# Side-chain swaps in a minibinder against a thioredoxin domain-containing protein

The target was a thioredoxin domain-containing protein from Gemmatimonadota.

Target sequence: MVRRKDGKTERRKVVAGLAVAVALAGATRLQAQFDAGIPVGSKAPAVTINDLDGKPVDLGTVLGKKAVLLEFWATWCPLCKALLPQLGRVHDAFGDRVELIGVNVTVNDSKDRIRRYLAEHRPPFRVLFDDRGAGARAYDVPGTSFVVVVDPGGRVVYTGSGEDQDLVSHSGLVNRQGGPYDARIRVPNFAPAGHSASVPRVPTGSATWS

Starting binder sequence: MTEEEVYEKFKKKYLKLLKEKIPDGPPPNEERILFFIKHQFKFFKKKYKNKTPEELVDLIDDYFDQFQ

Structure prediction before any mutation:
């Protein structure tokens, strides 16, 4: 990874030794999730899935044009509920830069149950109703709570399942391709009179330096 | 025992837990649910690779306990 970083500091070498072991263990955890479902690196399939009103929604209208997070979910899925705070953080941090889409797998679910769930839990995603299974087949979906992150070029860059995913990090990586936030992370120690007006203010106010 | 026997025990457990979580939900579409059971079983086998069928059967409950 990434890390082009670094072997620079002794703290980092100790952390890097742990990070290599953790990266292998973390890769094992992430690999088990990457080993299920559509492979990372695939072109994300542009399938058409109906919304709750029966209107067809062509995913090709957003895939390849902006980053997309898909979650395959059900109202009865406790791991899906456990992801809601992270989905909220992705929504708050990235706004329109990431399209959030919740594809209901239509296993023992109904439109009425889904509408009640939306009213109660208010997930921050657009809901599709995969009643013909086209989405689940195209993405080789292994089960509920399965998340696919697609970069703006239309390539799958992450898949995962379960409550312990890190959706903010993976959604941020697709938006950081040399963008202004990378330059700002370098911390210019100066207090320029700079024009922050062109920088989106909402997300940077809540983030600490990381 | 055979992998098919492991799958049938896995499938029975999945269906039992689904009924427990949604006792008043609509009945599942059989084709849709079998798709997901097969894919979950594929993930289960990858998680516990290098296990015998007998060992896999003993791990079914542990696998599903994470979804309690």
């Amino acid at each position: 990874m990434v890390r082009r970083k670094d072997g620079k500091t002794e703290r980092r070498k100790v952390v890097a030794g742990l990070a290599v072991a953790v990266a292998l263990a973390g890769a094992t955890r992430l690999q088990a999730q990457f080993d299920a479902g559509i492979p990372v690196g695939s072109k994300a399939p542009a399938v058409t899935i109906n919304d709750l009103d029966g209107k067809p929604v062509d995913l090709g209208t957003v895939l390849g044009k902006k980053a997309v997070l898909l979650e395959f979910w059900a109202t009865w899925c406790p791991l899906c509920k456990a992801l809601l705070p992270q989905l909220g953080r992705v929504h708050d941090a990235f706004g329109d830069r990431v399209e959030l889409i919740g594809v209901n797998v239509t296993v023992n679910d109904s439109k009425d149950r889904i509408r009640r769930y939306l009213a109660e839990h208010r997930p921050p995603f657009r809901v599709l109703f995969d009643d013909r299974g086209a989405g689940a087949r195209a993405y080789d979906v292994p089960g509920t709570s399965f998340v696919v992150v697609v970069d703006p070029g239309g390539r799958v860059v992450y898949t995962g399942s379960g409550e312990d995913q890190d959706l903010v990090s993976h959604s941020g990586l697709v938006n950081r391709q040399g963008g202004p936030y990378d330059a700002r992370i370098r911390v210019p120690n100066f207090a320029p009179a700079g024009h922050s007006a062109s920088v989106p203010r909402v997300p940077t106010g809540s983030a600490t330096w990381s | 025992m055979t992998e098919e026997e492991v799958y049938e025990k896995f499938k029975k457990k999945y269906l039992k837990l689904l009924k427990e979580k949604i006792p008043d939900g609509p009945p599942p579409n059989e084709e849709r649910i079998l798709f997901f059971i097969k894919h979950q079983f594929k993930f289960f086998k990858k998680k516990y690779k290098n296990k015998t069928p007998e060992e896999l059967v003993d791990l079914i409950d542990d696998y599903f306990d994470q979804f309690q």

All structures and effects described here were computed rather than measured, each outcome resting on how a predicted interface scored.

## 1. K21L/K42D

The binder swaps K21L/K42D were predicted to worsen binding relative to the template, the best design so far and initially the starting sequence. In helix 1, K21 had grazed target W76 and P78, while K42 in helix 2 had no consistent partner. Both positive charges were removed, but the variant could not be placed reliably, leaving the cause unclear.

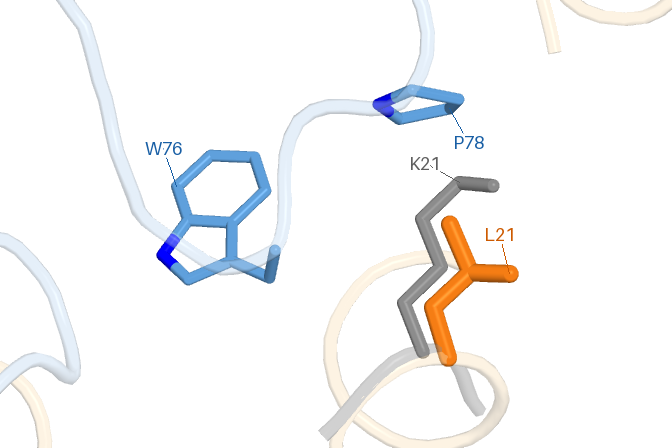
K21L overlaid on the template pose near target W76 and P78, with the old side chain gray, the new one orange and target residues blue. In every panel, a dashed line is a polar contact in that particular model; the description keeps to bonds found in a majority of the models.

## 2. D24A/R32F

With D24A/R32F, the modelled interaction became weaker. Binder loop residue D24 had formed a salt bridge with target R113, and R32 in helix 2 had hydrogen-bonded to target T106 and the V105 backbone. No dependable pose emerged, although neither nonpolar side chain could have reproduced those bonds.

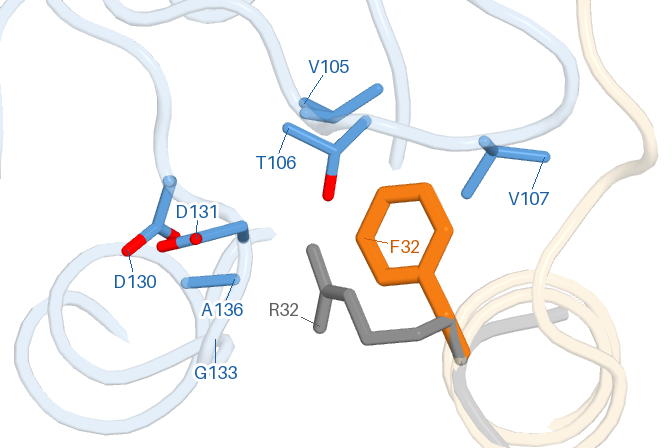
R32F on the template pose, among target V105, T106, V107 and G133.

## 3. G25A/F35M

G25A/F35M was computed to be unfavorable. The binder's loop glycine had lightly touched target N108 and R113, and F35 in helix 2 had rested on target A136. A more restricted loop or the missing aromatic ring may have been responsible, but the new arrangement was uncertain.

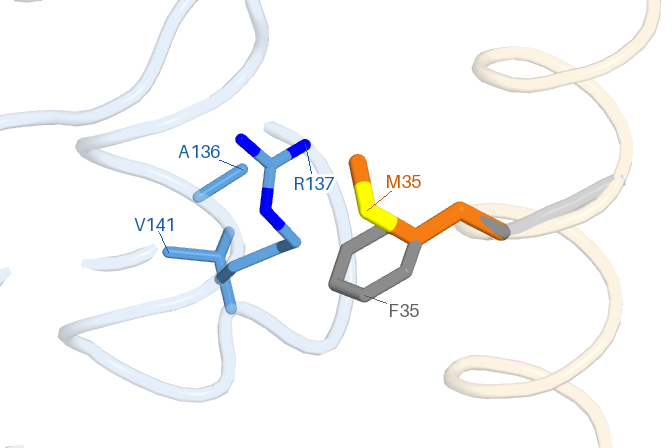
F35M on the template pose, beside target A136, R137 and V141.

## 4. G25E/P27L/Q68K

The design carrying G25E/P27L/Q68K was inferior by the score. Neither P27 in the binder's loop nor its terminal Q68 had engaged the target consistently, and G25 had done so only marginally. Replacing glycine and proline could have altered the loop's shape, though no reliable pose was available to show it.

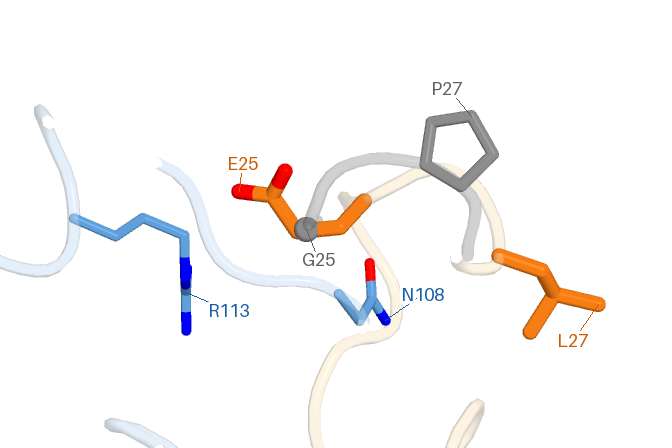
G25E/P27L on the template pose, near target N108 and R113.

## 5. G25N/F36L/F43W

G25N/F36L/F43W was predicted to bind worse. In binder helix 2, F36 had lain against target V105, V107, V141 and G143, while F43 had skimmed target A36. Leucine may have covered the valine-rich patch less fully, but simultaneous swaps and an unresolved pose prevented attribution.

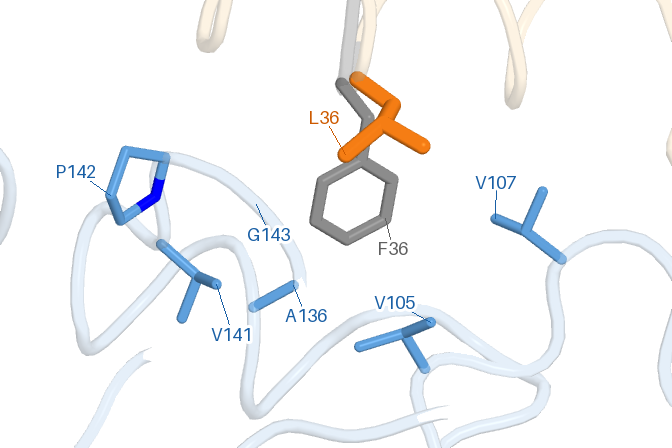
F36L on the template pose, facing target V105, V107, V141 and G143.

## 6. I22K/D24N/F36M

I22K/D24N/F36M weakened the modelled interaction. Binder loop residue I22 had nestled against target W76, N108 and R113. Adding lysine there while neutralizing D24 plausibly made the loop less suited to that arginine, and methionine removed the ring from the valine patch. The variant's own contacts could not be established.

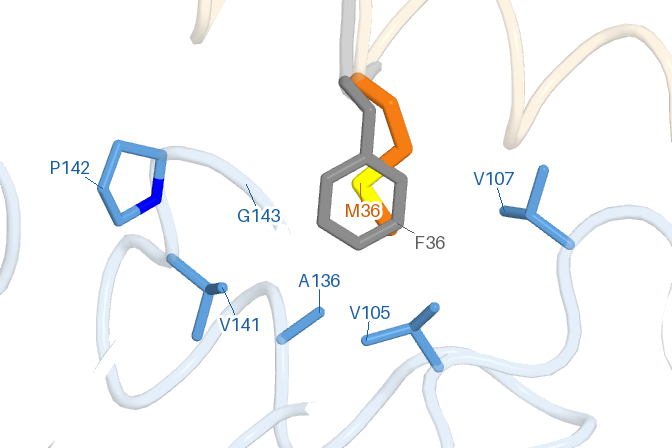
F36M on the template pose, with target V105, V107 and V141.

## 7. Y14A/D24S

By the score, Y14A/D24S was inferior to the template. Y14 in binder helix 1 had only brushed target W76, but its ring may also have supported the binder's fold. Serine could not retain D24's charge pairing with target R113. The predicted placement was too uncertain to distinguish these possibilities.

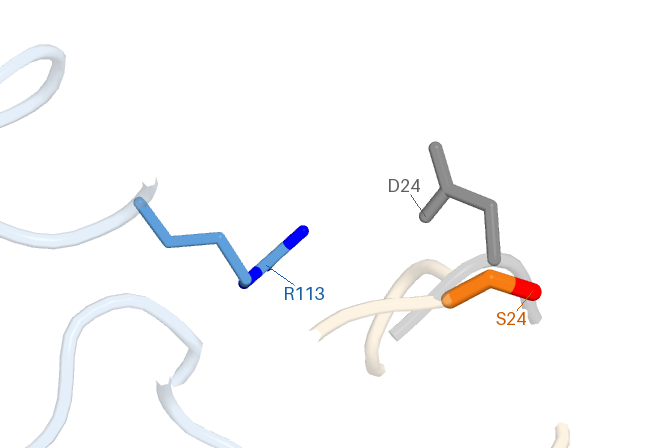
D24S on the template pose, opposite target R113.

## 8. F67Y

The single swap F67Y was computed to be unfavorable. In binder helix 3, F67 had leaned on target L79. An added hydroxyl can be costly against a nonpolar side chain, which may have mattered in this setting, although the variant gave no trustworthy pose.

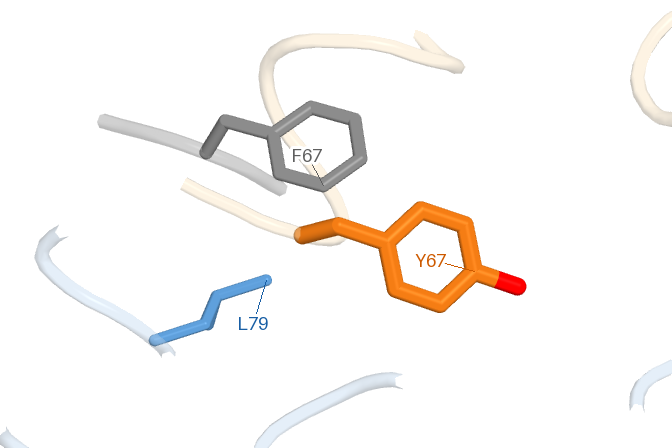
F67Y on the template pose, next to target L79.

## 9. K21Y

K21Y alone was predicted to bind worse. An aromatic ring might in principle have extended the lysine's glancing contact with target W76 and P78, yet no well-defined complex resulted. The sparse original contacts did not explain the loss.

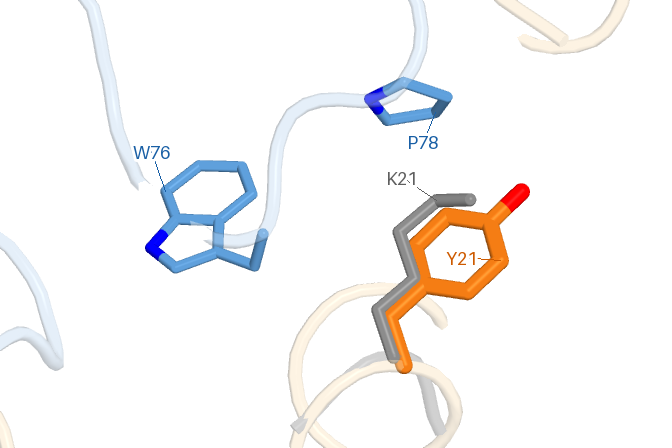
K21Y on the template pose, alongside target W76 and P78.

## 10. I22Q

The modelled interaction grew weaker with I22Q. This design isolated the binder loop position that had lain against target W76, N108 and R113. Although the new pose was indeterminate, the result suggested that a branched hydrocarbon suited the tryptophan's surroundings better than a polar amide.

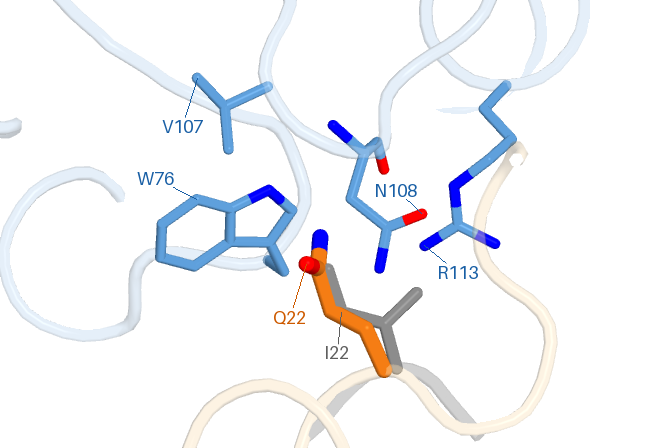
I22Q on the template pose, among target W76, V107, N108 and R113.

## 11. K21L/F36M/Q40W

K21L/F36M/Q40W scored as inferior. Besides repeating swaps from unfavorable combinations, it replaced Q40 in binder helix 2, which had hydrogen-bonded to the target P142 backbone. A bulky indole may have fitted poorly there, but without a credible pose no swap could be singled out.

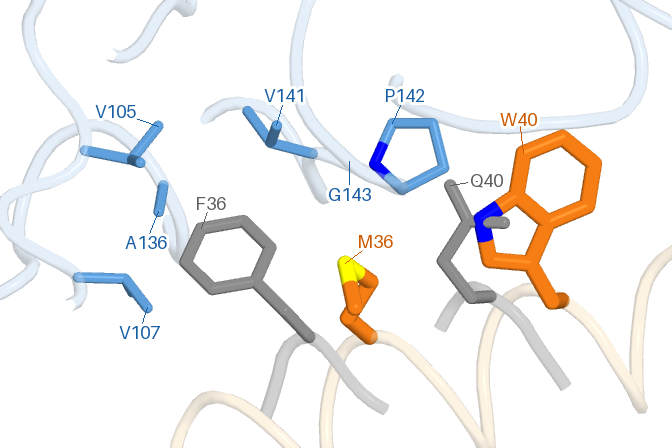
F36M/Q40W on the template pose, near target V105, V107, V141 and P142.

## 12. I22V/R32E/H39F

I22V/R32E/H39F was computed to be unfavorable, so the starting sequence remained the template. H39 in binder helix 2 had hydrogen-bonded to target D140, which phenylalanine could not do. Valine shortened the loop's hydrophobic contact, and E32 may have been repelled by target D130 and D131. These remained inferences, as the placement was unreliable.

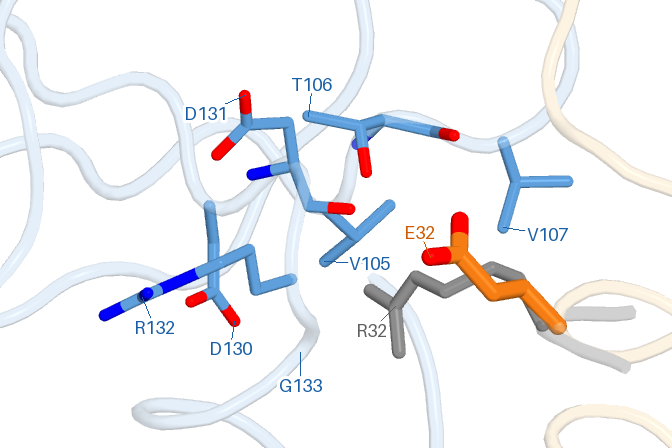
R32E on the template pose, with target V105, T106, D130 and D131.

## 13. G25E/H39K

G25E/H39K was predicted to bind better and became the template. Binder K39 formed a salt bridge with target D140 in place of histidine's hydrogen bond, and the E25 backbone hydrogen-bonded to target R113. As the binder moved, its P23 met target W76, N108 and R113, while D24 lost its salt bridge.

Lysine's full positive charge plausibly suited the aspartate, but neither swap was tested alone. G25E had also appeared in the unfavorable design 4, with different companions.

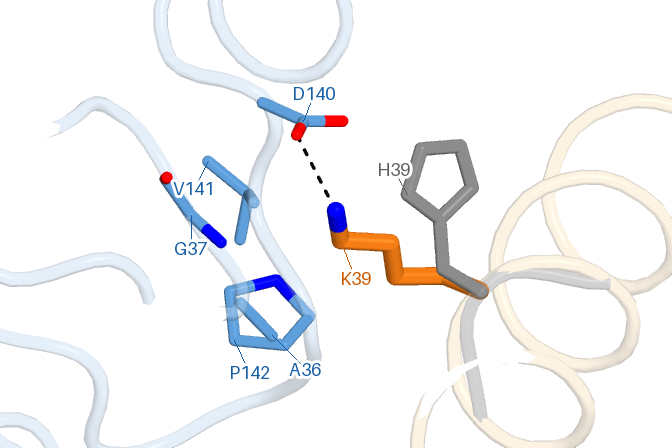
H39K near target D140, V141 and P142, with the old binder overlaid on the new pose.

## 14. R32Q

R32Q strengthened the modelled interaction and was carried forward. In the template, binder R32 had hydrogen-bonded to target T106 and the backbones of V105, D130 and D131, but lay near the similarly charged target R137. Glutamine kept the V105 and D130 backbone bonds and added a bond to the D130 side chain.

It probably relieved repulsion while still donating hydrogen bonds, which the earlier phenylalanine and glutamate could not donate. The pose also changed: binder L18 moved from target W76 to V107 and N108, N29 bonded to target T106, and P23 lost its W76 contact and N108 hydrogen bond.

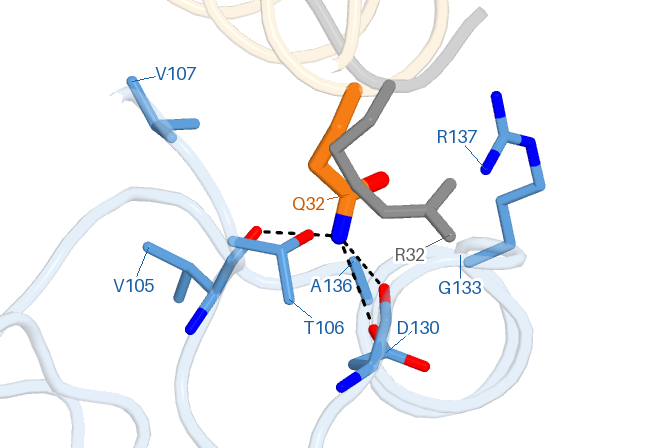
R32Q among target V105, T106, V107, D130 and R137.

## 15. P28N/Q40E/F67Y

P28N/Q40E/F67Y was superior by the score and became the template. Binder P28 had lacked a stable partner, whereas N28 hydrogen-bonded through its backbone to target N108, perhaps helped by the backbone NH that proline lacks. Position 40 exchanged faint contacts with target A27 and Q31 for packing against G143. Position 67 left target V22, A23 and A27 for W76 and P78.

In the shifted pose, binder L18 and K21 also settled against W76, although Q32 lost its bond to the target D130 side chain. F67Y had been unfavorable alone in design 8, so either its value depended on the surroundings or the accompanying swaps outweighed it.

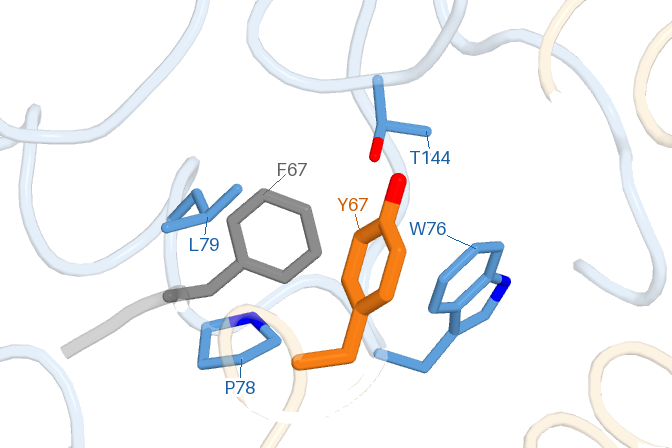
F67Y near target W76, P78, L79 and T144, with the old binder overlaid on the new pose.

## 16. E25F/F36Y/E40K

E25F/F36Y/E40K was predicted to bind far worse and was not retained. Binder E25 had by then formed a salt bridge with target R116, whereas F25 found no lasting contact. K40 merely grazed target P142, where E40 had rested on G143. Y36 stayed on the valine patch, possibly burying its hydroxyl at a cost.

The binder also shifted, gaining a bond from Q32 to target T106 but losing the contacts of I22, K46 and Q66 with target R113, D35 and L79, respectively. The large decline could not be assigned to one swap.

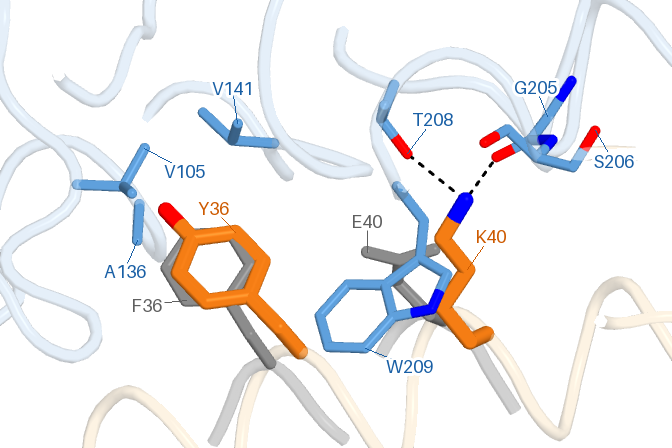
F36Y/E40K with target V105, A136, V141 and W209.

## What the predictions favored

Design 15 was the best overall and was predicted to bind far better than the start. It carried G25E/P28N/R32Q/H39K/Q40E/F67Y.

Final binder sequence: MTEEEVYEKFKKKYLKLLKEKIPDEPPNNEEQILFFIKKEFKFFKKKYKNKTPEELVDLIDDYFDQYQ

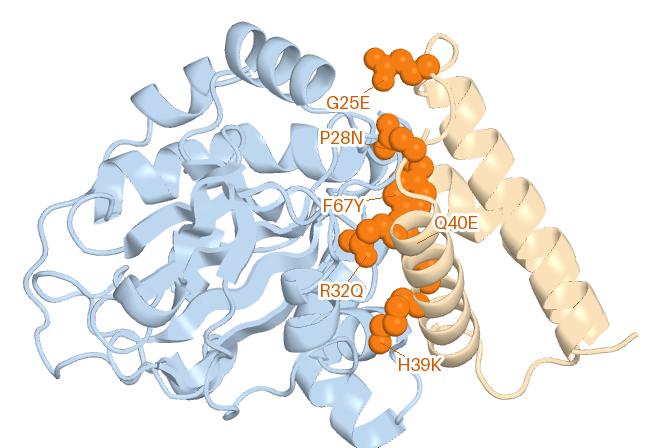
The whole final complex, with the target pale blue, the binder pale orange and side chains differing from the start as orange spheres.

The predictions favored largely nonpolar cover for two target surfaces. Binder F36 occupied the patch formed by V105, V107 and V141, flanked by I33 and F35. Binder L18, K21, I22 and Y67 gathered around target W76, and single swaps in the starting design supported keeping lysine at 21 and isoleucine at 22.

Around these surfaces, the favored design supplied polar partners. A neutral hydrogen-bond donor at binder position 32 was the only gain isolated by a single swap. Binder N28 and N29 engaged the target loop at N108 and T106, while K39, E25 and E31 complemented the charges of target D140, R116 and R137, respectively.

The predictions argued against a polar residue at binder position 22 and a positive charge at 32, close to target R137. Every design replacing F36 also fared worse, although always alongside other swaps. Tyrosine at 67 was disfavored when introduced beside target L79, and belonged to a favored design only where it reached W76 and P78.